Interviewer: The target is a DinB-like domain-containing protein from Bacillales.

Target sequence: MKLSVNDQLIETRNQLLNEINSLTIEDLNRKLDDSTWSVSQICHHLFLTERVFTQSVVYGLKQGHPRKADPKTIHLAADRTQKANAPDMVVPGDVPLSFDQIVELLDESRAILFEVLDRIEDKSLLSERSVKHPLFGHLPLNQWIDLVYLHEQRHIEQIKEIKAQLK

Starting minibinder sequence: SITAKEAVENDADYLISEFKFNGADPKFAEKLIKLVKENDFTDDDLNELGKKKIKEASADYKLSVAILKFFFSLFLILEEHRELEQQ

Folding the sequences together gives this model.
């Protein structure tokens, strides 16, 4: 039985928070080396990325000349997109974050996404319209939304790897 | 094809108003527009500029989000025009 996109977003966020809720502020902000992100920086990146993906959906809904595109194999390529040389404007800051600050950011970006989705009168537009993704080409709006939880899932695995090295 | 300069000139009011909508100082958007208008930025130059400005603003999340949306919107505009030229 396939979970709805809303169920996937909620379940993935619950998994993320379960992974980080026991970490001290020191461990949340610890960098294993100068070239890797801390757990808090990964969460900041998730916040920024969700805002960008939400903006792409809003842009696609407002296009004067909407373009339909075929679904892409985002599950297969998503494992590789975070390692590719795609534009990396979604770079986290260096300011340390507490758990409560992380939750506040993630709740804000999620609330904005759900508000956008709730205001869509014709849900068929999500499959009928697309916005160009730097890696996938023209990507249907519903797949931009799927990327939110797929991207978060990949970073949950990254956080698990960091946590293993903290112990 | 449309340049980054032409894109910010055509959509300046939209880009500025997005700063206000996100609770960020619209004068920062005006400075970014001026910078893009006065330079011959490639896509790679724009990406590096965006990264720099977002990182500098990282302690002010409203400003950093507004800057991110500025550059992402600019890339969307540029890509859309390039697609129209290929048709």
């Amino acid at each position: 039985m396939k979970l709805s996109v809303n169920d996937q977003l909620i379940e993935t966020r619950n998994q993320l928070l379960n992974e980080i809720n026991s970490l001290t502020i020191e461990d949340l902000n610890r960098k294993l080396d100068d070239s890797t992100w801390s757990v808090s920086q990964i969460c900041h990146h998730l916040f920024l990325t969700e805002r960008v993906f939400t903006q792409s959906v809003v842009y696609g809904l407002k296009q004067g000349h909407p373009r339909k595109a075929d679904p892409k194999t985002i599950h297969l390529a998503a494992d590789r997109t975070q390692k590719a040389n795609a534009p990396d404007m979604v770079v986290p800051g260096d300011v340390p974050l507490s758990f409560d600050q992380i939750v506040e950011l993630l709740d804000e970006s999620r609330a904005i996404l759900f508000e956008v989705l709730d205001r869509i009168e014709d849900k068929s537009l999500l499959s009928e319209r697309s916005v160009k993704h730097p890696l996938f080409g023209h990507l249907p709006l519903n797949q931009w939304i799927d990327l939110v939880y797929l991207h978060e899932q990949r970073h949950i695995e990254q956080i698990k790897e960091i946590k293993a090295q903290l112990k | 094809s449309i340049t980054a300069k032409e894109a910010v000139e055509n959509d300046a009011d939209y880009l500025i108003s997005e700063f206000k909508f996100n609770g960020a100082d619209p004068k920062f958007a005006e400075k970014l527009i001026k910078l893009v208008k006065e330079n011959d930025f490639t896509d790679d130059d724009l990406n590096e500029l965006g990264k720099k400005k977002i990182k500098e603003a990282s302690a002010d999340y409203k400003l950093s989000v507004a800057i991110l949306k500025f550059f992402f919107s600019l890339f969307l505009i540029l890509e859309e025009h390039r697609e129209l030229e290929q048709q």

All structures and binding effects here are computed predictions rather than measurements.

The first mutant changes L to V at position 68, in binder helix 4, where leucine rests against the target's L48, V52, M89 and V90. What happens?

Designer: The mutation is predicted to be advantageous, and this becomes the running best. Valine keeps only target L48, while binder N47 now meets target M89 and binder V65 meets target R51. A smaller side chain may let its neighbours settle closer.

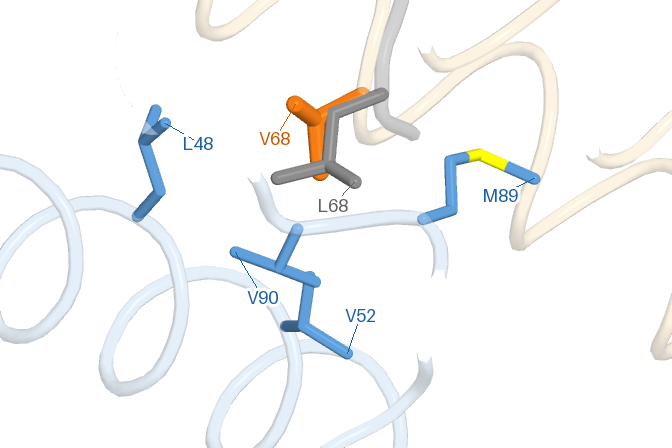
L to V at position 68 near target L48, V52, M89 and V90, with the old side chain gray, the new one orange and target residues blue. Each close-up shows one of several predicted models, with close polar atoms joined by dashes; the text counts only contacts that most of the models share.

Interviewer: Binder N47, in helix 3, hydrogen-bonds to target D88 and touches M89. What about N to Q at position 47?

Designer: That is predicted to be damaging, so asparagine stays. Glutamine lies against target P87 instead; its extra length probably misplaces the amide for hydrogen bonding.

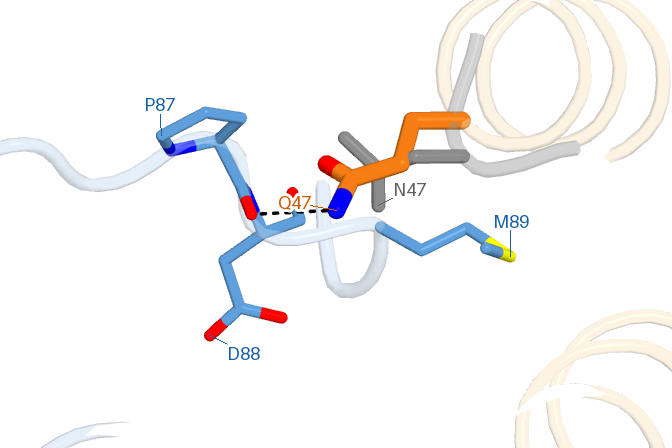
N to Q at position 47, with target P87, D88 and M89.

Interviewer: In helix 4, binder V65 touches target F47 and R51, and binder E80 hydrogen-bonds to target Y59. Suppose we combine V to W at position 65 with E to A at position 80?

Designer: The pair is predicted to be severely damaging and is dropped. No reliable bound arrangement emerges. Tryptophan may be too bulky, and alanine cannot make the hydrogen bond, but this mutant cannot separate those effects.

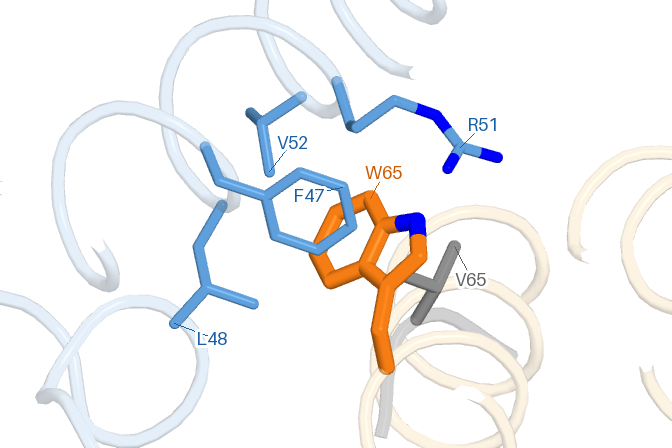
V to W at position 65, with target F47, L48, R51 and V52.

Interviewer: Further along helix 4, binder E83 forms a salt bridge with target R67 and a hydrogen bond with H138. How does E to D at position 83 fare?

Designer: It joins the running best, as it is predicted to be advantageous. Aspartate keeps the bond to target H138 and pairs with K132 instead of R67. The shorter side chain may hold the same charge in a better place.

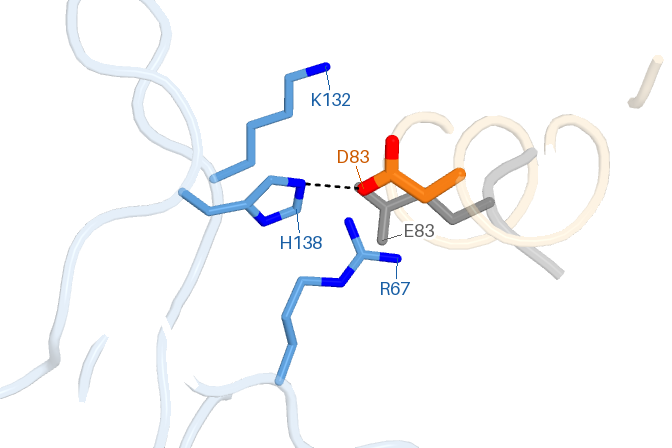
E to D at position 83, with target R67, K132 and H138.

Interviewer: Binder Y61, in helix 4, leans on target F47 and L105 and hydrogen-bonds to E108. What does Y to R at position 61 do?

Designer: It is predicted to be tolerated, with essentially no change, and tyrosine stays. Arginine retains that packing and forms salt bridges with target E104 and E108. Its long stem and charged tip seem to substitute for the ring and hydroxyl.

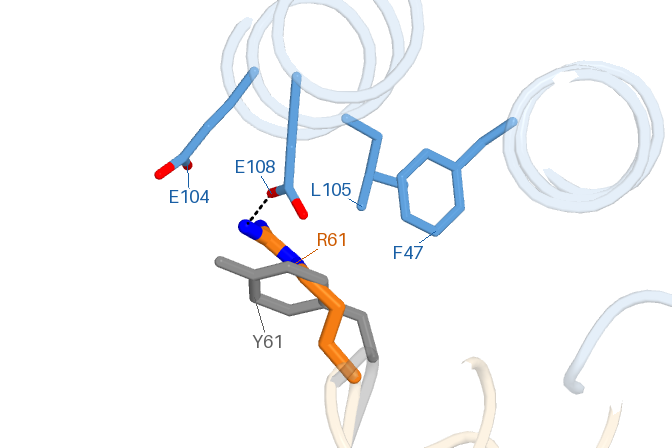
Y to R at position 61, with target F47, E104, L105 and E108.

Interviewer: In helix 3, binder N47 now touches target P87 and hydrogen-bonds to the backbone of D88 and M89. Binder K51 lies against target D88, M89 and V91. What about N to Y at position 47 with K to H at position 51?

Designer: Together they are predicted to be highly damaging, and neither is kept. The binder has no dependable placement. Rings may fit poorly against this stretch of target, though either mutation could be responsible.

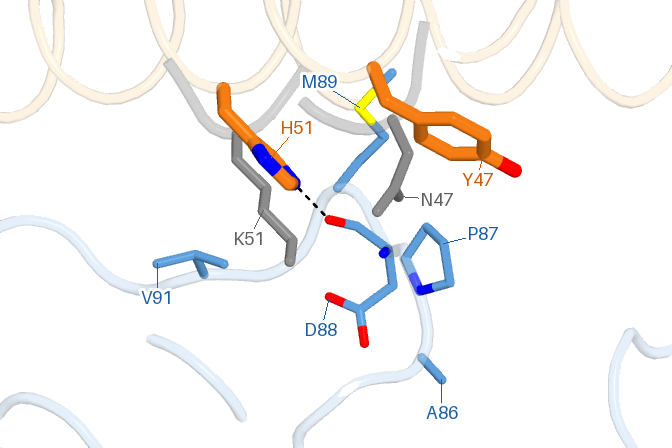
N to Y at position 47 and K to H at position 51, with target P87, D88, M89 and V91.

Interviewer: And V to N at position 65 alone, where the binder's valine meets target F47 and R51?

Designer: Valine stays, because the swap is predicted to be very damaging. There is no trustworthy complex to inspect, but burying a polar amide beside target F47 would probably cost favorable interactions with water.

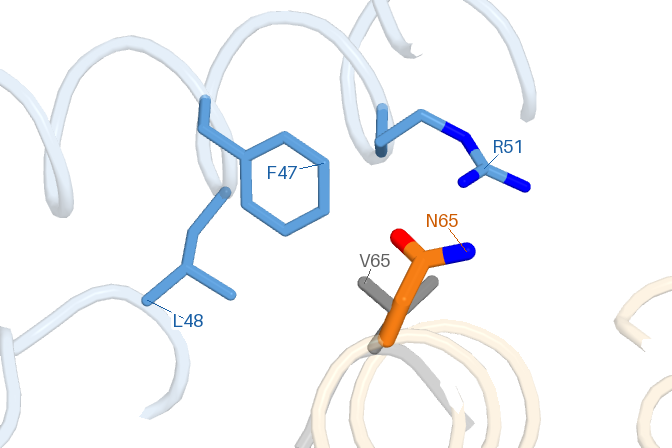
V to N at position 65, with target F47, L48 and R51.

Interviewer: Binder D83 pairs with target K132 and hydrogen-bonds to H138. What follows from D to W at position 83?

Designer: It is predicted to be severely damaging, leaving the running best unchanged. The bound geometry is uncertain. A large neutral ring cannot form a salt bridge, which suggests why either acid does better here.

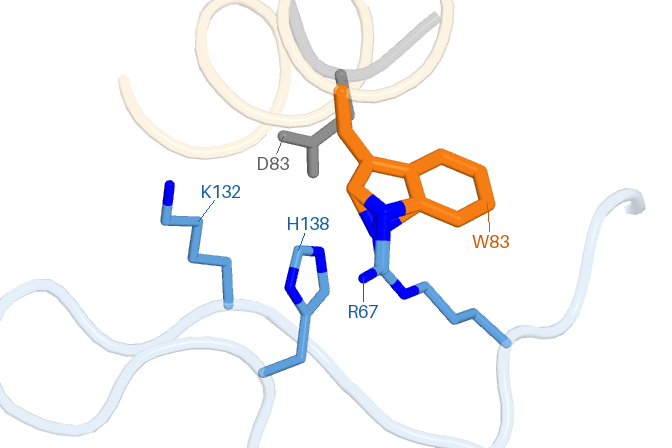
D to W at position 83, with target R67, K132 and H138.

Interviewer: Binder S64, in helix 4, only grazes target H44 and L48. What about S to F at position 64?

Designer: This mutation is predicted to be strongly damaging, so serine remains. No convincing docked structure results. Light contact need not mean spare room, and phenylalanine may simply not fit.

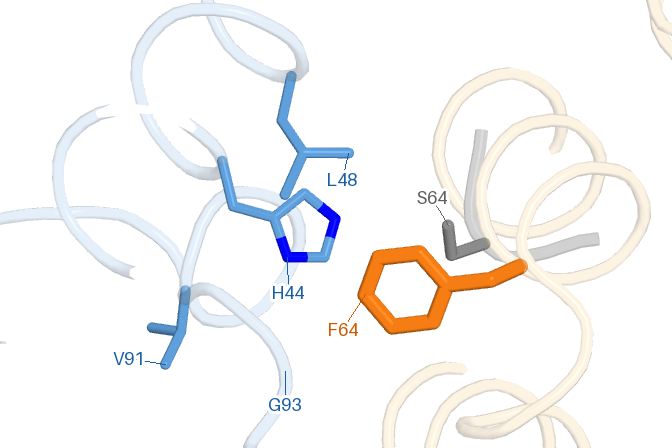
S to F at position 64, with target H44, L48, V91 and G93.

Interviewer: Take N to V at position 47, where the binder's asparagine touches target P87 and bonds to the backbone of D88 and M89. How does that compare?

Designer: Valine is predicted to be damaging and is set aside. It rests on target D88 and M89, but its side chain cannot hydrogen-bond, which may explain the loss. Binder V68 also slips off target V52 and V90 and onto L48.

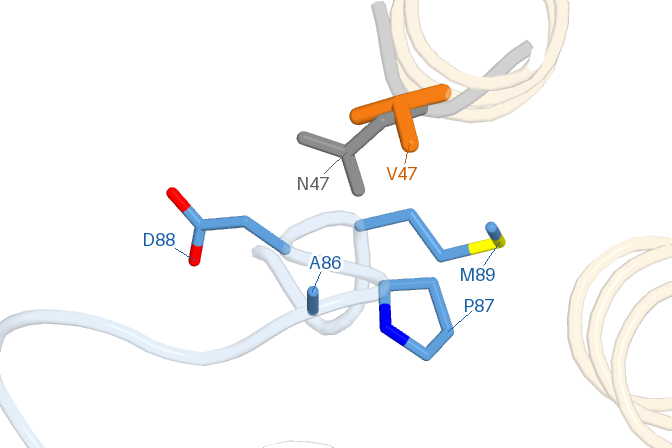
N to V at position 47, with target A86, P87, D88 and M89.

Interviewer: Binder E80 hydrogen-bonds to target Y59. What does E to L at position 80 do?

Designer: On its own it is predicted to be highly damaging, so glutamate is retained. The binder cannot be placed reliably. Leucine cannot accept a bond from the tyrosine hydroxyl, so this spot probably needs a polar partner.

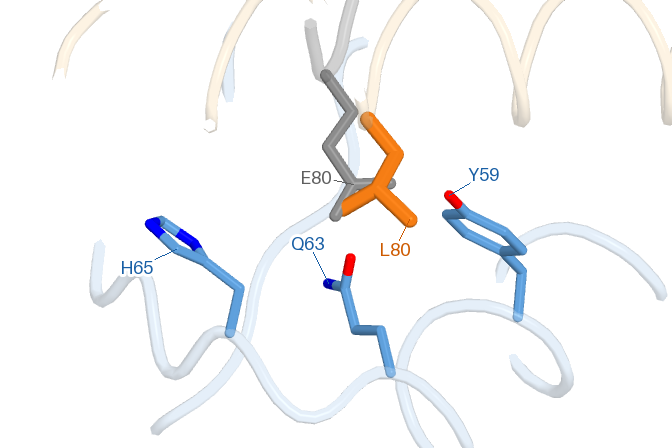
E to L at position 80, with target Y59, Q63 and H65.

Interviewer: How about N to L at position 47, again replacing the binder amide that bonds to the target's D88 and M89 backbone?

Designer: Leucine is predicted to be severely damaging and is not carried forward. It touches only target M89, while binder V65 loses target R51 and binder V68 loses target V52 and V90. Taken with glutamine and valine, this suggests that both short length and polarity matter here.

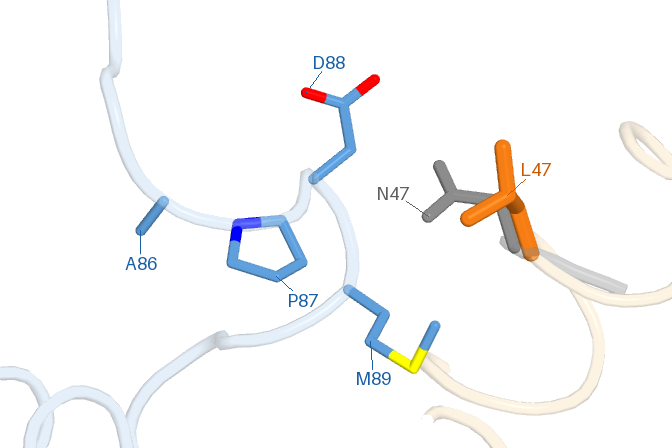
N to L at position 47, with target A86, P87, D88 and M89.

Interviewer: Binder E18, in helix 1, just brushes target Q55. Binder K69, in helix 4, rests on that same glutamine, near the target's positive R51. What about E to I at position 18 with K to L at position 69?

Designer: The combination is predicted to be strongly advantageous and becomes the running best. Binder L69 nestles against target R51, V52 and Q55, while binder I18 remains peripheral. In helix 1, binder D11 gains a salt bridge to target K62, and binder Y14 meets target Y59 and K62. Replacing charge repulsion with hydrophobic packing is a plausible reason, but neither mutation is tested alone. Binder N47 loses its bonds to the target backbone, so those appear dispensable in this setting.

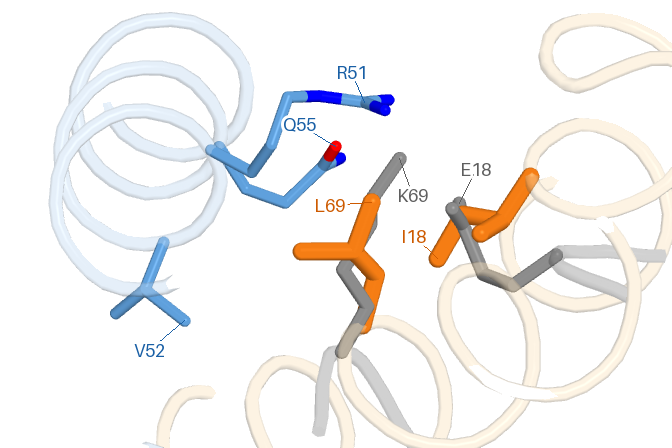
K to L at position 69 and E to I at position 18, with target R51, V52 and Q55.

Interviewer: Binder F72, in helix 4, sits against target V52, S56 and M89. What comes of F to Y at position 72?

Designer: Tyrosine is predicted to be advantageous and enters the running best. Its ring contacts target V52, Q55 and S56, and it hydrogen-bonds to S56. Binder E80 also gains a bond to target H65. The added hydroxyl likely supplies a polar anchor while the ring still packs.

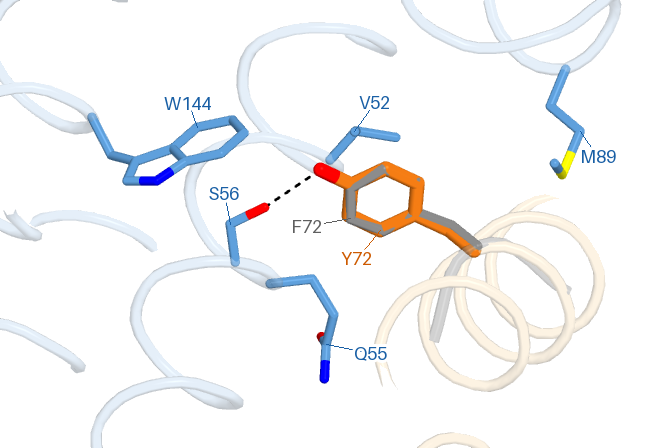
F to Y at position 72, with target V52, Q55, S56, M89 and W144.

Interviewer: Binder Y14 hydrogen-bonds to target Q55 and lies against Y59 and K62. And Y to F at position 14?

Designer: Removing that hydroxyl is predicted to be tolerated, making little difference, so the running best stands. Phenylalanine touches target V58, Y59 and K62. Binder S73 picks up a bond to target Q55, perhaps compensating.

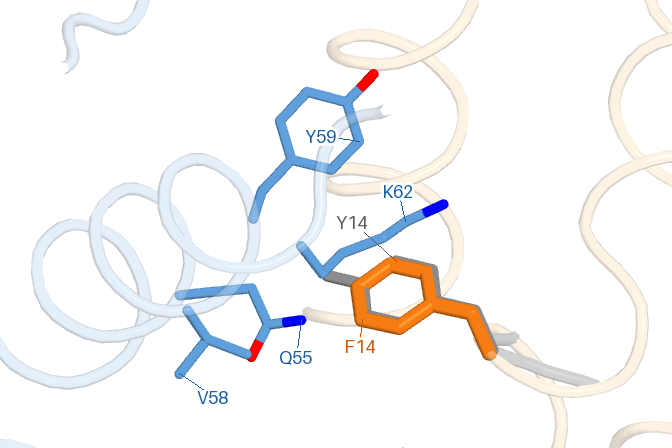
Y to F at position 14, with target Q55, V58, Y59 and K62.

Interviewer: Binder D11 has its salt bridge to target K62. What happens with D to L at position 11?

Designer: Aspartate stays, since the mutation is predicted to be very damaging. Leucine finds no stable target contact, and binder E80 loses its bonds to target H65. The salt bridge may help position this whole edge of the interface.

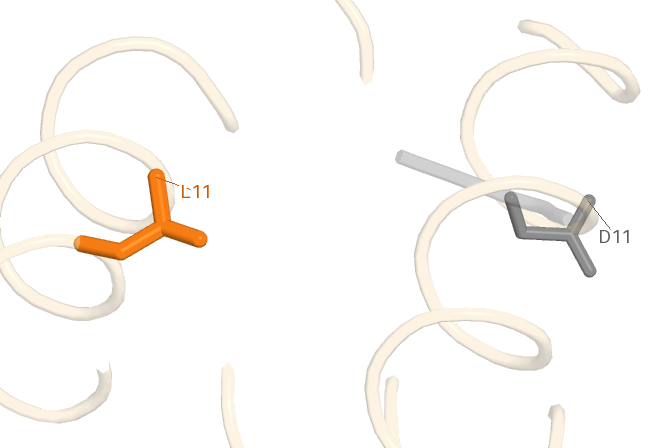
D to L at position 11, with the old binder laid onto the new pose and no target residue close enough to draw.

Interviewer: Suppose Y to F at position 14 comes with F to L at position 75? Binder Y14 contacts target Q55, Y59 and K62, while binder F75, in helix 4, scarcely reaches target M89.

Designer: The pair is predicted to be tolerated, with no clear gain, and is not adopted. Binder F14 keeps target Y59 and K62, and binder L75 only skims target M89. Since the position 14 mutation is neutral alone, position 75 seems not to need its ring.

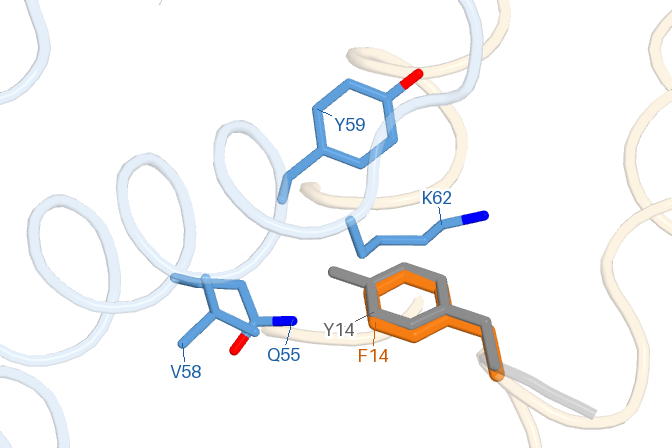
Y to F at position 14, shown beside target Q55, V58, Y59 and K62.

Interviewer: Which design is best overall?

Designer: It carries L to V at position 68, E to D at position 83, E to I at position 18, K to L at position 69 and F to Y at position 72. Its predicted binding is far better than the start's, and its interface is modelled with confidence.

Final sequence: SITAKEAVENDADYLISIFKFNGADPKFAEKLIKLVKENDFTDDDLNELGKKKIKEASADYKLSVAIVLFFYSLFLILEEHRDLEQQ

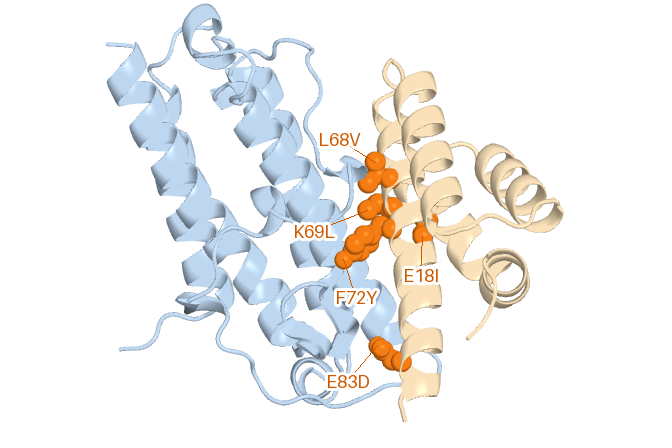
The whole final complex, with the target pale blue, the binder pale orange and side chains that differ from the start as orange spheres.

Interviewer: What does this target want from a binder?

Designer: The predictions favor an interface carried by binder helix 4, with a nonpolar middle: valine at 65 against target F47, valine rather than leucine at 68, and tyrosine at 72 bonding to target S56. Leucine at 69 beside target R51 is favored too, at least together with isoleucine at 18.

Around that middle, they favor binder acids: D11 for target K62, E80 for target Y59 and H65, and D83 for target K132 and H138. Binder position 61 accepts tyrosine or arginine, and 14 accepts tyrosine or phenylalanine. Asparagine is the preferred residue among those tried at 47, although its contacts do not persist in the final complex.

They argue against a bulky ring at 64, a polar amide at 65, longer or hydrophobic side chains at 47, and hydrophobic replacements for the acids at 11, 80 and 83.